Side-chain changes in a minibinder against peptide deformylase

Peptide deformylase is the metalloenzyme that removes the formyl group from the N-terminal methionine of newly made proteins. The site considered here combines an exposed strand, a hydrophobic patch formed largely by a helix, and several polar loops. Its designed partner is a 68-residue minibinder.

Target sequence: MALLPILCFPDPRLHKVAQPVKQVDARIRKQIEDMFETMYDANGIGLAATQVDFHERLIVIDVSQDRDQPLVLINPELVWASDEKQVGEEGCLSVPGIYDGVERSTTVKVKALDENGASREIEAEGLLAICIQHEMDHLMGKVFVEYLSPLKRNRIKTKLVKMQKQAAH

Starting binder: QSKLIKIKIDGKDVYVQHYREDGVDYFYYYRRISKKDPTLFLLFSWYTVKDGKPKKHYGFYTVKLKLQ

Folding the sequences together gives this model.
Amino acid sequence: MALLPILCFPDPRLHKVAQPVKQVDARIRKQIEDMFETMYDANGIGLAATQVDFHERLIVIDVSQDRDQPLVLINPELVWASDEKQVGEEGCLSVPGIYDGVERSTTVKVKALDENGASREIEAEGLLAICIQHEMDHLMGKVFVEYLSPLKRNRIKTKLVKMQKQAAH
Amino acid sequence: QSKLIKIKIDGKDVYVQHYREDGVDYFYYYRRISKKDPTLFLLFSWYTVKDGKPKKHYGFYTVKLKLQ
């Protein structure tokens, strides 16, 4: 297992749209293992493959407090999302140190493949529902800052570029 | 400057921060997220109480917090 580099906003690779996984094979299972290791090491509860420069529809999640309930979503599709919405504070491993309010559906139903290629449907609410929607946006080349005003988004971009330059030295 | 109050939910430690603004109470719920860094916390929920009516909200971000 290896730690994968996490792309940070405004890296343009975060805007690439992921392609479907054609086959859940050893290559994909290896990527899943590396993404979980990367997510846990970075203290995240979710990670989308786009964030690690892998442009296939792959998400890993663990919202459990004990960090012992890994969830894999391959080729996820929203089957249904509630009309009821809420504004939640969101952060992201690709936008370090930044959080703000984002509107999400309170409940979603998602169809996806597991790490064995078996189809499953998940009805999610609460933290898991928000996390799934957040990670699925990454697969479409979106980050939560896309929901913010242009002025606020530009201030975040400037701050993160400065932080990245300081970290490189 | 709100204090963090430690409580138990389902046998697990949860840390709550409270403040009041414009007649609304805000309760932010955190849990530890890192075995390596005990100052890292995940916000995973918050509540508002307005006119005695609570409303639960969800969110997630990591933050460094200092405990007393």
């Amino acid at each position: 297992m290896a730690l994968l580099p996490i792309l940070c906003f405004p890296d343009p690779r975060l805007h690439k749209v992921a392609q479907p996984v054609k086959q859940v094979d050893a290559r994909i299972r290896k990527q899943i293992e590396d993404m979980f290791e990367t997510m846990y090491d970075a203290n995240g509860i979710g990670l989308a493959a786009t964030q690690v420069d892998f442009h296939e529809r792959l998400i890993v999640i663990d919202v459990s407090q004990d960090r012992d309930q890994p969830l894999v979503l391959i080729n996820p599709e929203l089957v249904w999302a509630s009309d009821e919405k809420q504004v939640g504070e969101e952060g992201c491993l690709s936008v370090p140190g930044i959080y703000d309010g984002v509107e999400r559906s309170t409940t979603v139903k998602v169809k996806a493949l597991d790490e064995n290629g078996a189809s499953r449907e998940i009805e999610a609410e609460g933290l898991l529902a928000i996390c799934i929607q957040h990670e699925m946006d990454h697969l479409m080349g979106k980050v939560f800052v896309e929901y913010l005003s242009p002025l606020k988004r530009n201030r975040i971009k400037t701050k993160l570029v400065k932080m990245q330059k300081q970290a490189a030295h | 400057q709100s204090k963090l109050i430690k409580i138990k939910i389902d046998g697990k430690d949860v840390y709550v921060q409270h403040y009041r603004e414009d007649g609304v109470d805000y309760f932010y719920y955190y849990r530890r997220i890192s075995k390596k860094d005990p100052t890292l916390f995940l916000l995973f929920s918050w509540y508002t109480v307005k006119d005695g009516k609570p409303k639960k909200h969800y969110g997630f971000y990591t933050v460094k917090l200092k405990l007393q």

The target strand runs from Gln86 to Glu90, and the hydrophobic patch includes Ile45, Leu127, Ile130 and Cys131. Target Asp41, Asn43 and the loop from Val63 to Arg67 offer a more polar surface. Each variant is compared with the baseline, meaning the best design so far. Every gain or loss described here, like every structure, is a computational estimate rather than a measurement.

The first change is F60H, in binder strand 6. Phe60 lies against target Ile45, Glu90, Leu127, Ile130, Cys131 and His134, and its backbone hydrogen-bonds to those of Glu89 and Gly91. The variant is disfavored by the calculation. It cannot be placed reliably on the target, but a polar imidazole is probably a poor match for such greasy surroundings.

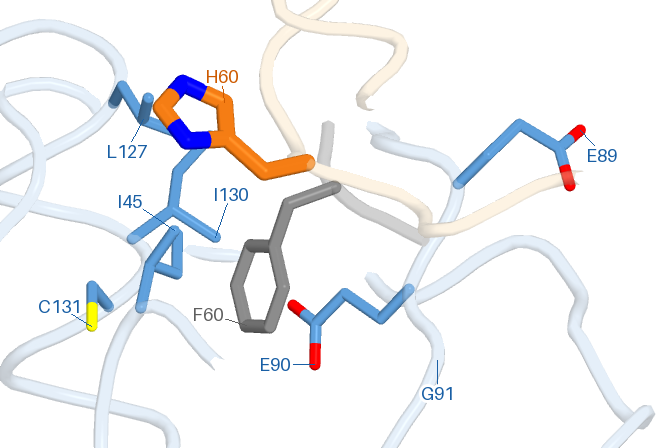
F60H laid onto the earlier pose near target Ile45, Leu127 and Ile130, with the old side chain gray, the new one orange and target residues blue. Only one of the repeated predictions is pictured each time, with dashes for its possible hydrogen bonds; the text goes by what most predictions agree on, which may be fewer bonds.

I33M alters a binder loop, where Ile33 rests against target Asn43 and Arg67. It comes out behind in the prediction. Its binding geometry is uncertain, though a compact, branched side chain may fit here better than a long, flexible one.

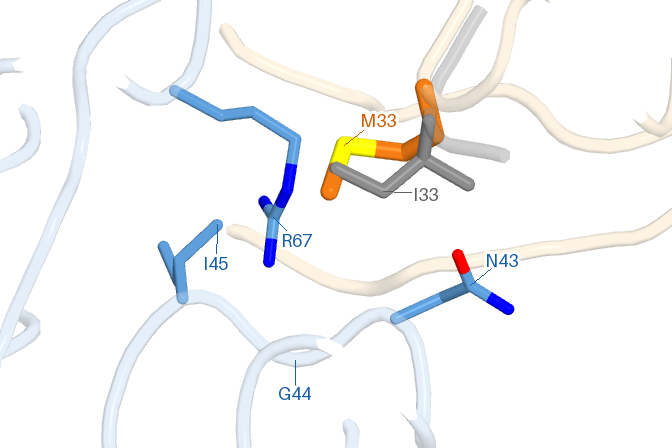
I33M with target Asn43, Gly44, Ile45 and Arg67.

In binder strand 5, K56R replaces a lysine that only grazes target Gln86. The modelled interaction gets much stronger, and this variant becomes the baseline. Arg56 has no persistent partner on the target, and binder Tyr58 loses its packing against Gln86, so the contacts do not explain the gain.

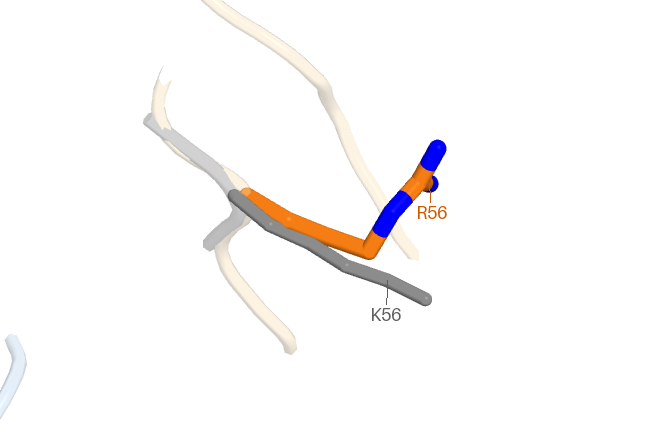
K56R, with no target residue close enough to be drawn.

Y61E changes the strand 6 tyrosine that leans on target Glu89 and Tyr99. This variant is predicted to bind much more weakly. No dependable arrangement emerges, but losing the ring and bringing a carboxylate near Glu89 are both plausible costs.

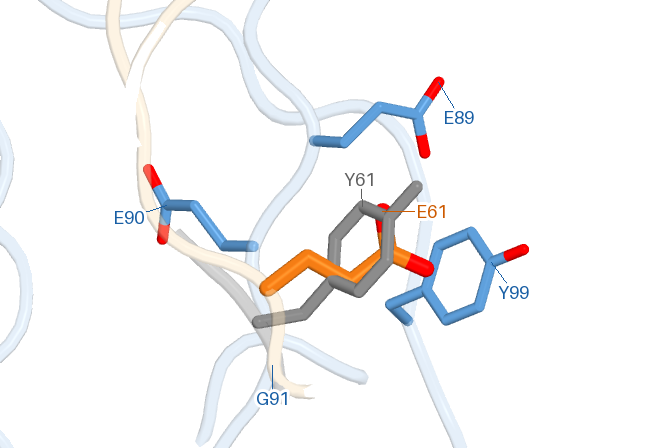
Y61E laid onto the earlier pose, beside target Glu89 and Tyr99.

Lys12, in binder strand 2, touches target Gln65 and Asp66 and forms a salt bridge with the latter. K12E reverses its charge, and the calculation strongly disfavors it. The new contacts are unresolved; presumably an attraction to Asp66 has become a repulsion.

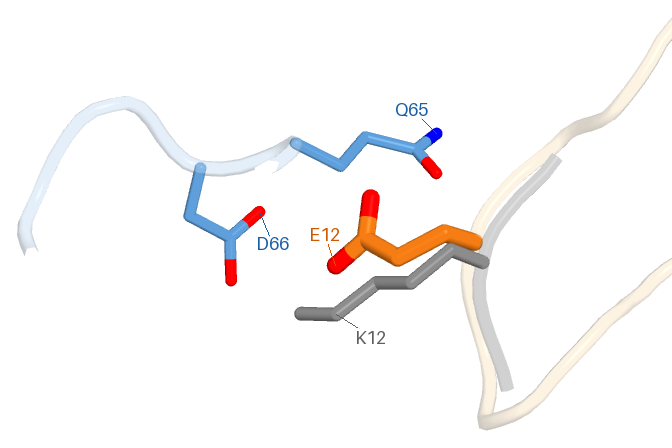
K12E superimposed on the earlier pose, with target Gln65 and Asp66.

K36Y replaces a binder loop lysine that forms a salt bridge with target Asp41. The change is predicted to be highly deleterious. The model does not settle on a placement, and the likely problem is that neutral tyrosine cannot supply the ion pair.

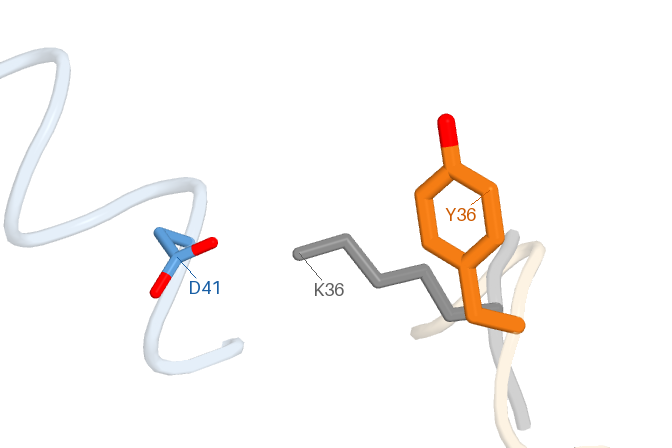
K36Y laid onto the earlier pose, near target Asp41.

Y58H sits in binder strand 5, where Tyr58 makes a backbone hydrogen bond to target Gln86 and covers Gly126 and Leu127. It comes out far behind in the prediction, with no trustworthy geometry. Histidine could in principle keep a backbone bond, so its smaller, more polar ring is the likelier cause.

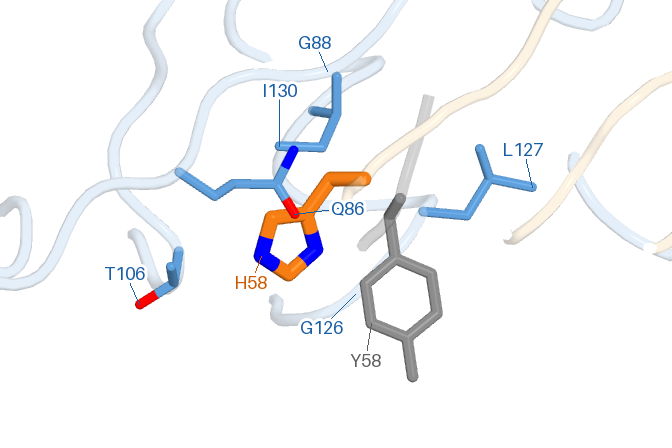
Y58H overlaid on the earlier pose, with target Gln86, Gly126, Leu127 and Ile130.

I33Y returns to the binder isoleucine beside target Asn43 and Arg67. The modelled interaction gets much weaker, and the complex is poorly defined. As with methionine, the loop may be unable to accommodate a departure from isoleucine's compact shape.

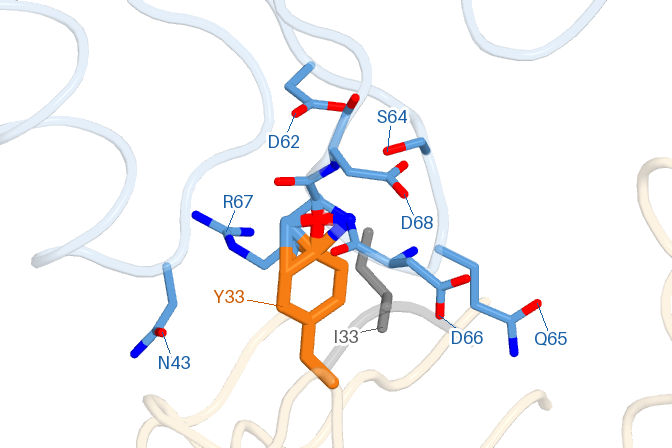
I33Y with target Asn43 and the loop around Gln65 and Arg67.

Arg31, in binder strand 3, hydrogen-bonds to the backbone of target Val63 and Ser64 and lies along Gln65. With R31Y, the design is predicted to bind more weakly. Tyrosine keeps the Val63 bond and the Gln65 contact but loses Ser64, suggesting that arginine's ability to span both backbone sites matters.

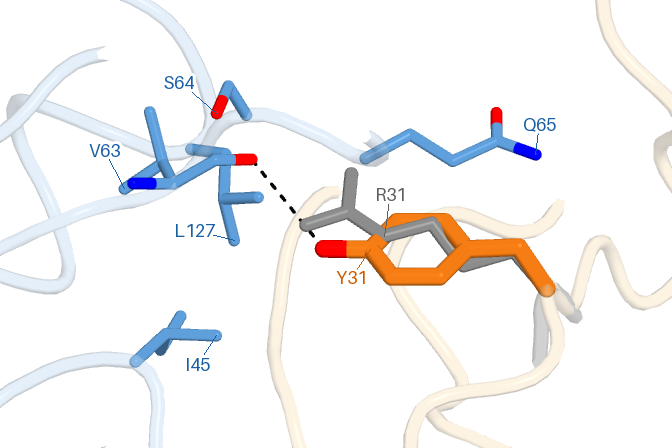
R31Y with target Val63, Ser64 and Gln65.

F44L shrinks a residue in binder strand 4 that makes only glancing contact with target Leu127. The calculation disfavors it heavily and gives no reliable placement. So slight a contact does not explain the loss, although the ring might support the binder's own fold.

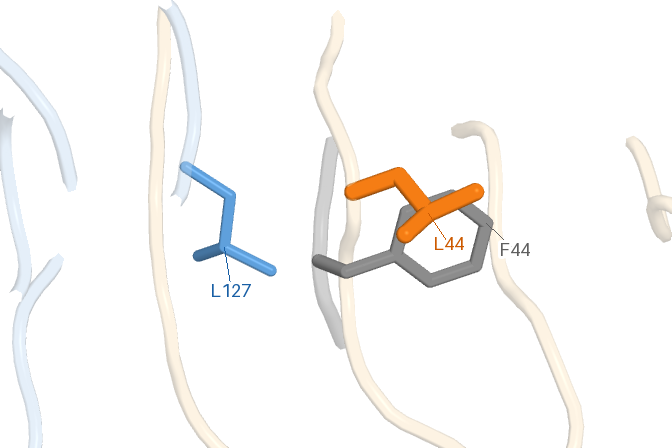
F44L beside target Leu127.

Y61F removes just the hydroxyl from the binder tyrosine against target Glu89 and Tyr99. It is predicted to be strongly deleterious, and its position on the target is uncertain. Together with Y61E, this suggests that the whole phenol is needed, though the baseline shows no hydrogen bond from that hydroxyl to the target.

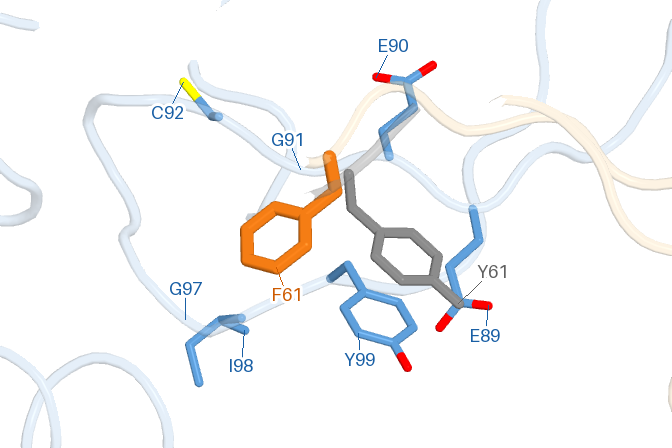
Y61F with target Glu89, Glu90, Gly91 and Tyr99.

In binder strand 4, W46Y replaces a tryptophan lying over target Gly88 and Glu89. This variant is predicted to bind much more tightly, and the change joins K56R in the baseline. Tyr46 keeps both contacts and adds hydrogen bonds to the backbone of target Val87 and Glu89, while binder Tyr28 gains a hydrogen bond to Glu89. The smaller ring and its hydroxyl probably suit the exposed polar groups of this strand.

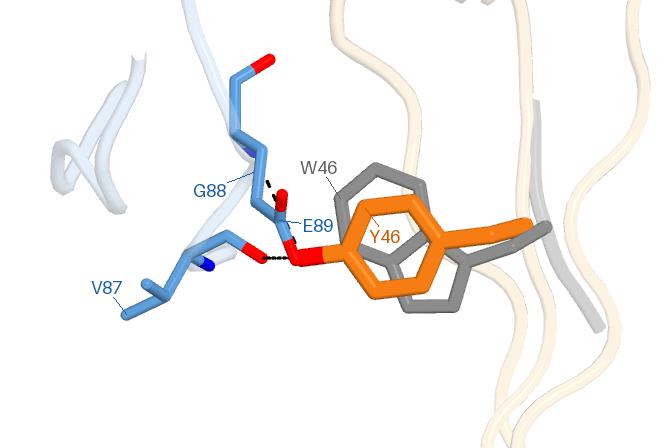
W46Y with target Val87, Gly88 and Glu89.

Y28K changes that strand 3 tyrosine, which now both touches and hydrogen-bonds to target Glu89. It comes out ahead in the prediction and is carried forward with K56R and W46Y. Lys28 forms a salt bridge with Glu89, and binder Lys12 regains close packing with target Asp66. Charge complementarity is the likely benefit.

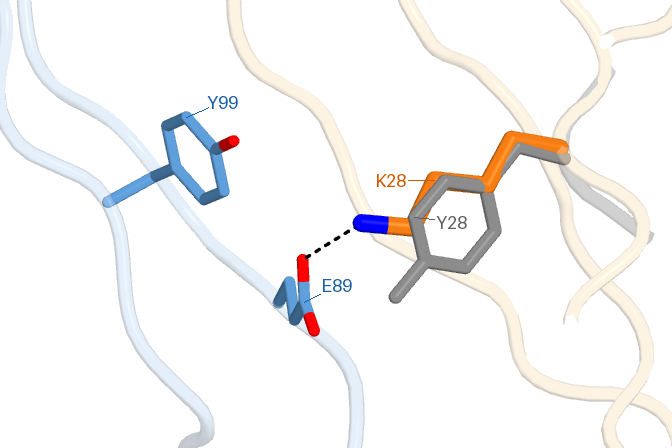
Y28K with target Glu89 and Tyr99.

R31K keeps the charge of the binder arginine that engages target Val63, Ser64 and Gln65. The modelled interaction gets far weaker. Lysine retains the Ser64 bond and the Gln65 contact but loses Val63. Binder Lys12 also loses its packing against target Asp66, and binder Asp13 its backbone bond to Gln65. Like tyrosine, lysine holds only part of the loop backbone, which points to a need for the guanidinium group itself.

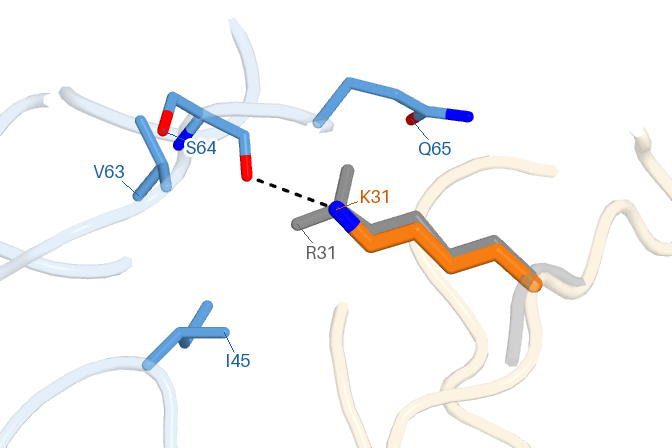
R31K with target Ile45, Val63, Ser64 and Gln65.

I33E puts an acid in place of the binder isoleucine contacting target Asn43 and Arg67. It is strongly disfavored by the calculation. Glu33 still touches Asn43, but it loses Arg67 instead of pairing with it, and binder Lys12 loses its packing against target Asp66. With methionine and tyrosine, this argues for a compact, branched, nonpolar residue here.

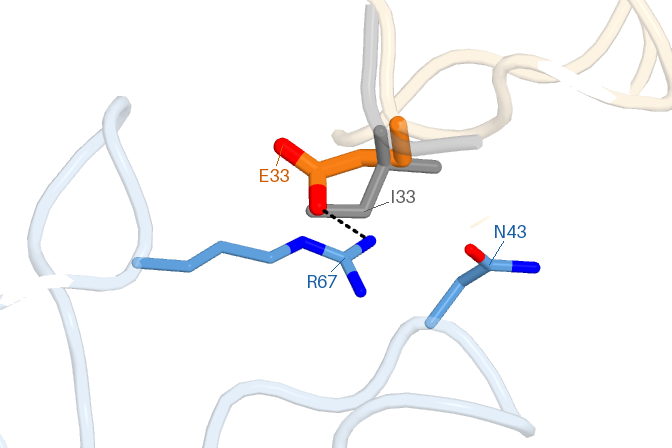
I33E with target Asn43 and Arg67.

Y61P introduces proline into binder strand 6, replacing the tyrosine against target Glu89 and Tyr99. The variant comes out far behind in the prediction. Proline touches the same residues, and binder Phe60 gains packing with target Glu90 and Gly91. However, binder Lys28 loses its salt bridge, binder Leu40 and Leu42 come away from target Asn43 and Ile45, and binder Arg31 approaches the like charge of target Arg67. Proline's constrained backbone may distort the strand and shift the wider interface.

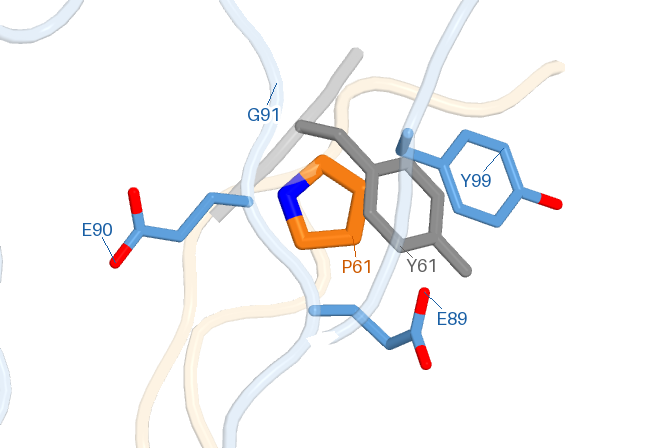
Y61P with target Glu89, Glu90, Gly91 and Tyr99.

The best design overall is Y28K/W46Y/K56R, which is predicted to bind much more tightly than the start and has a confidently modelled interface. In this model, binder Tyr46 keeps its bond to the backbone of target Glu89, while binder His57 supplies the bond to target Val87.

Final binder: QSKLIKIKIDGKDVYVQHYREDGVDYFKYYRRISKKDPTLFLLFSYYTVKDGKPKRHYGFYTVKLKLQ

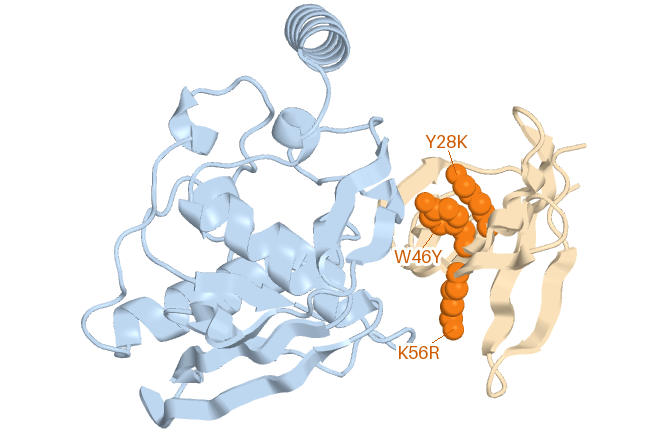
The whole final complex, with the target pale blue, the binder pale orange and the side chains that differ from the start as orange spheres.

For this target, the predictions favor an aromatic core on the binder: Phe60 in the hydrophobic patch with its backbone paired to target Glu89 and Gly91, Tyr58 over target Gly126 and Leu127, and Tyr61 against target Glu89 and Tyr99. At binder position 46 they prefer tyrosine, which can both cover the target strand and hydrogen-bond to it. Around this core they favor binder lysines at 12, 28 and 36, facing target Asp66, Glu89 and Asp41 respectively, with binder Arg31 holding the target's loop backbone and the compact Ile33 nearby. Binder Arg56 and Phe44 are also preferred, for reasons the contacts leave open.

The calculations argue against histidine in place of the aromatics at binder positions 58 and 60, removing or reversing the charges that meet the target's acids, and trimming Tyr61 or replacing it with an acid or proline. Even conservative changes deserve caution, since R31K and Y61F both carry large predicted costs.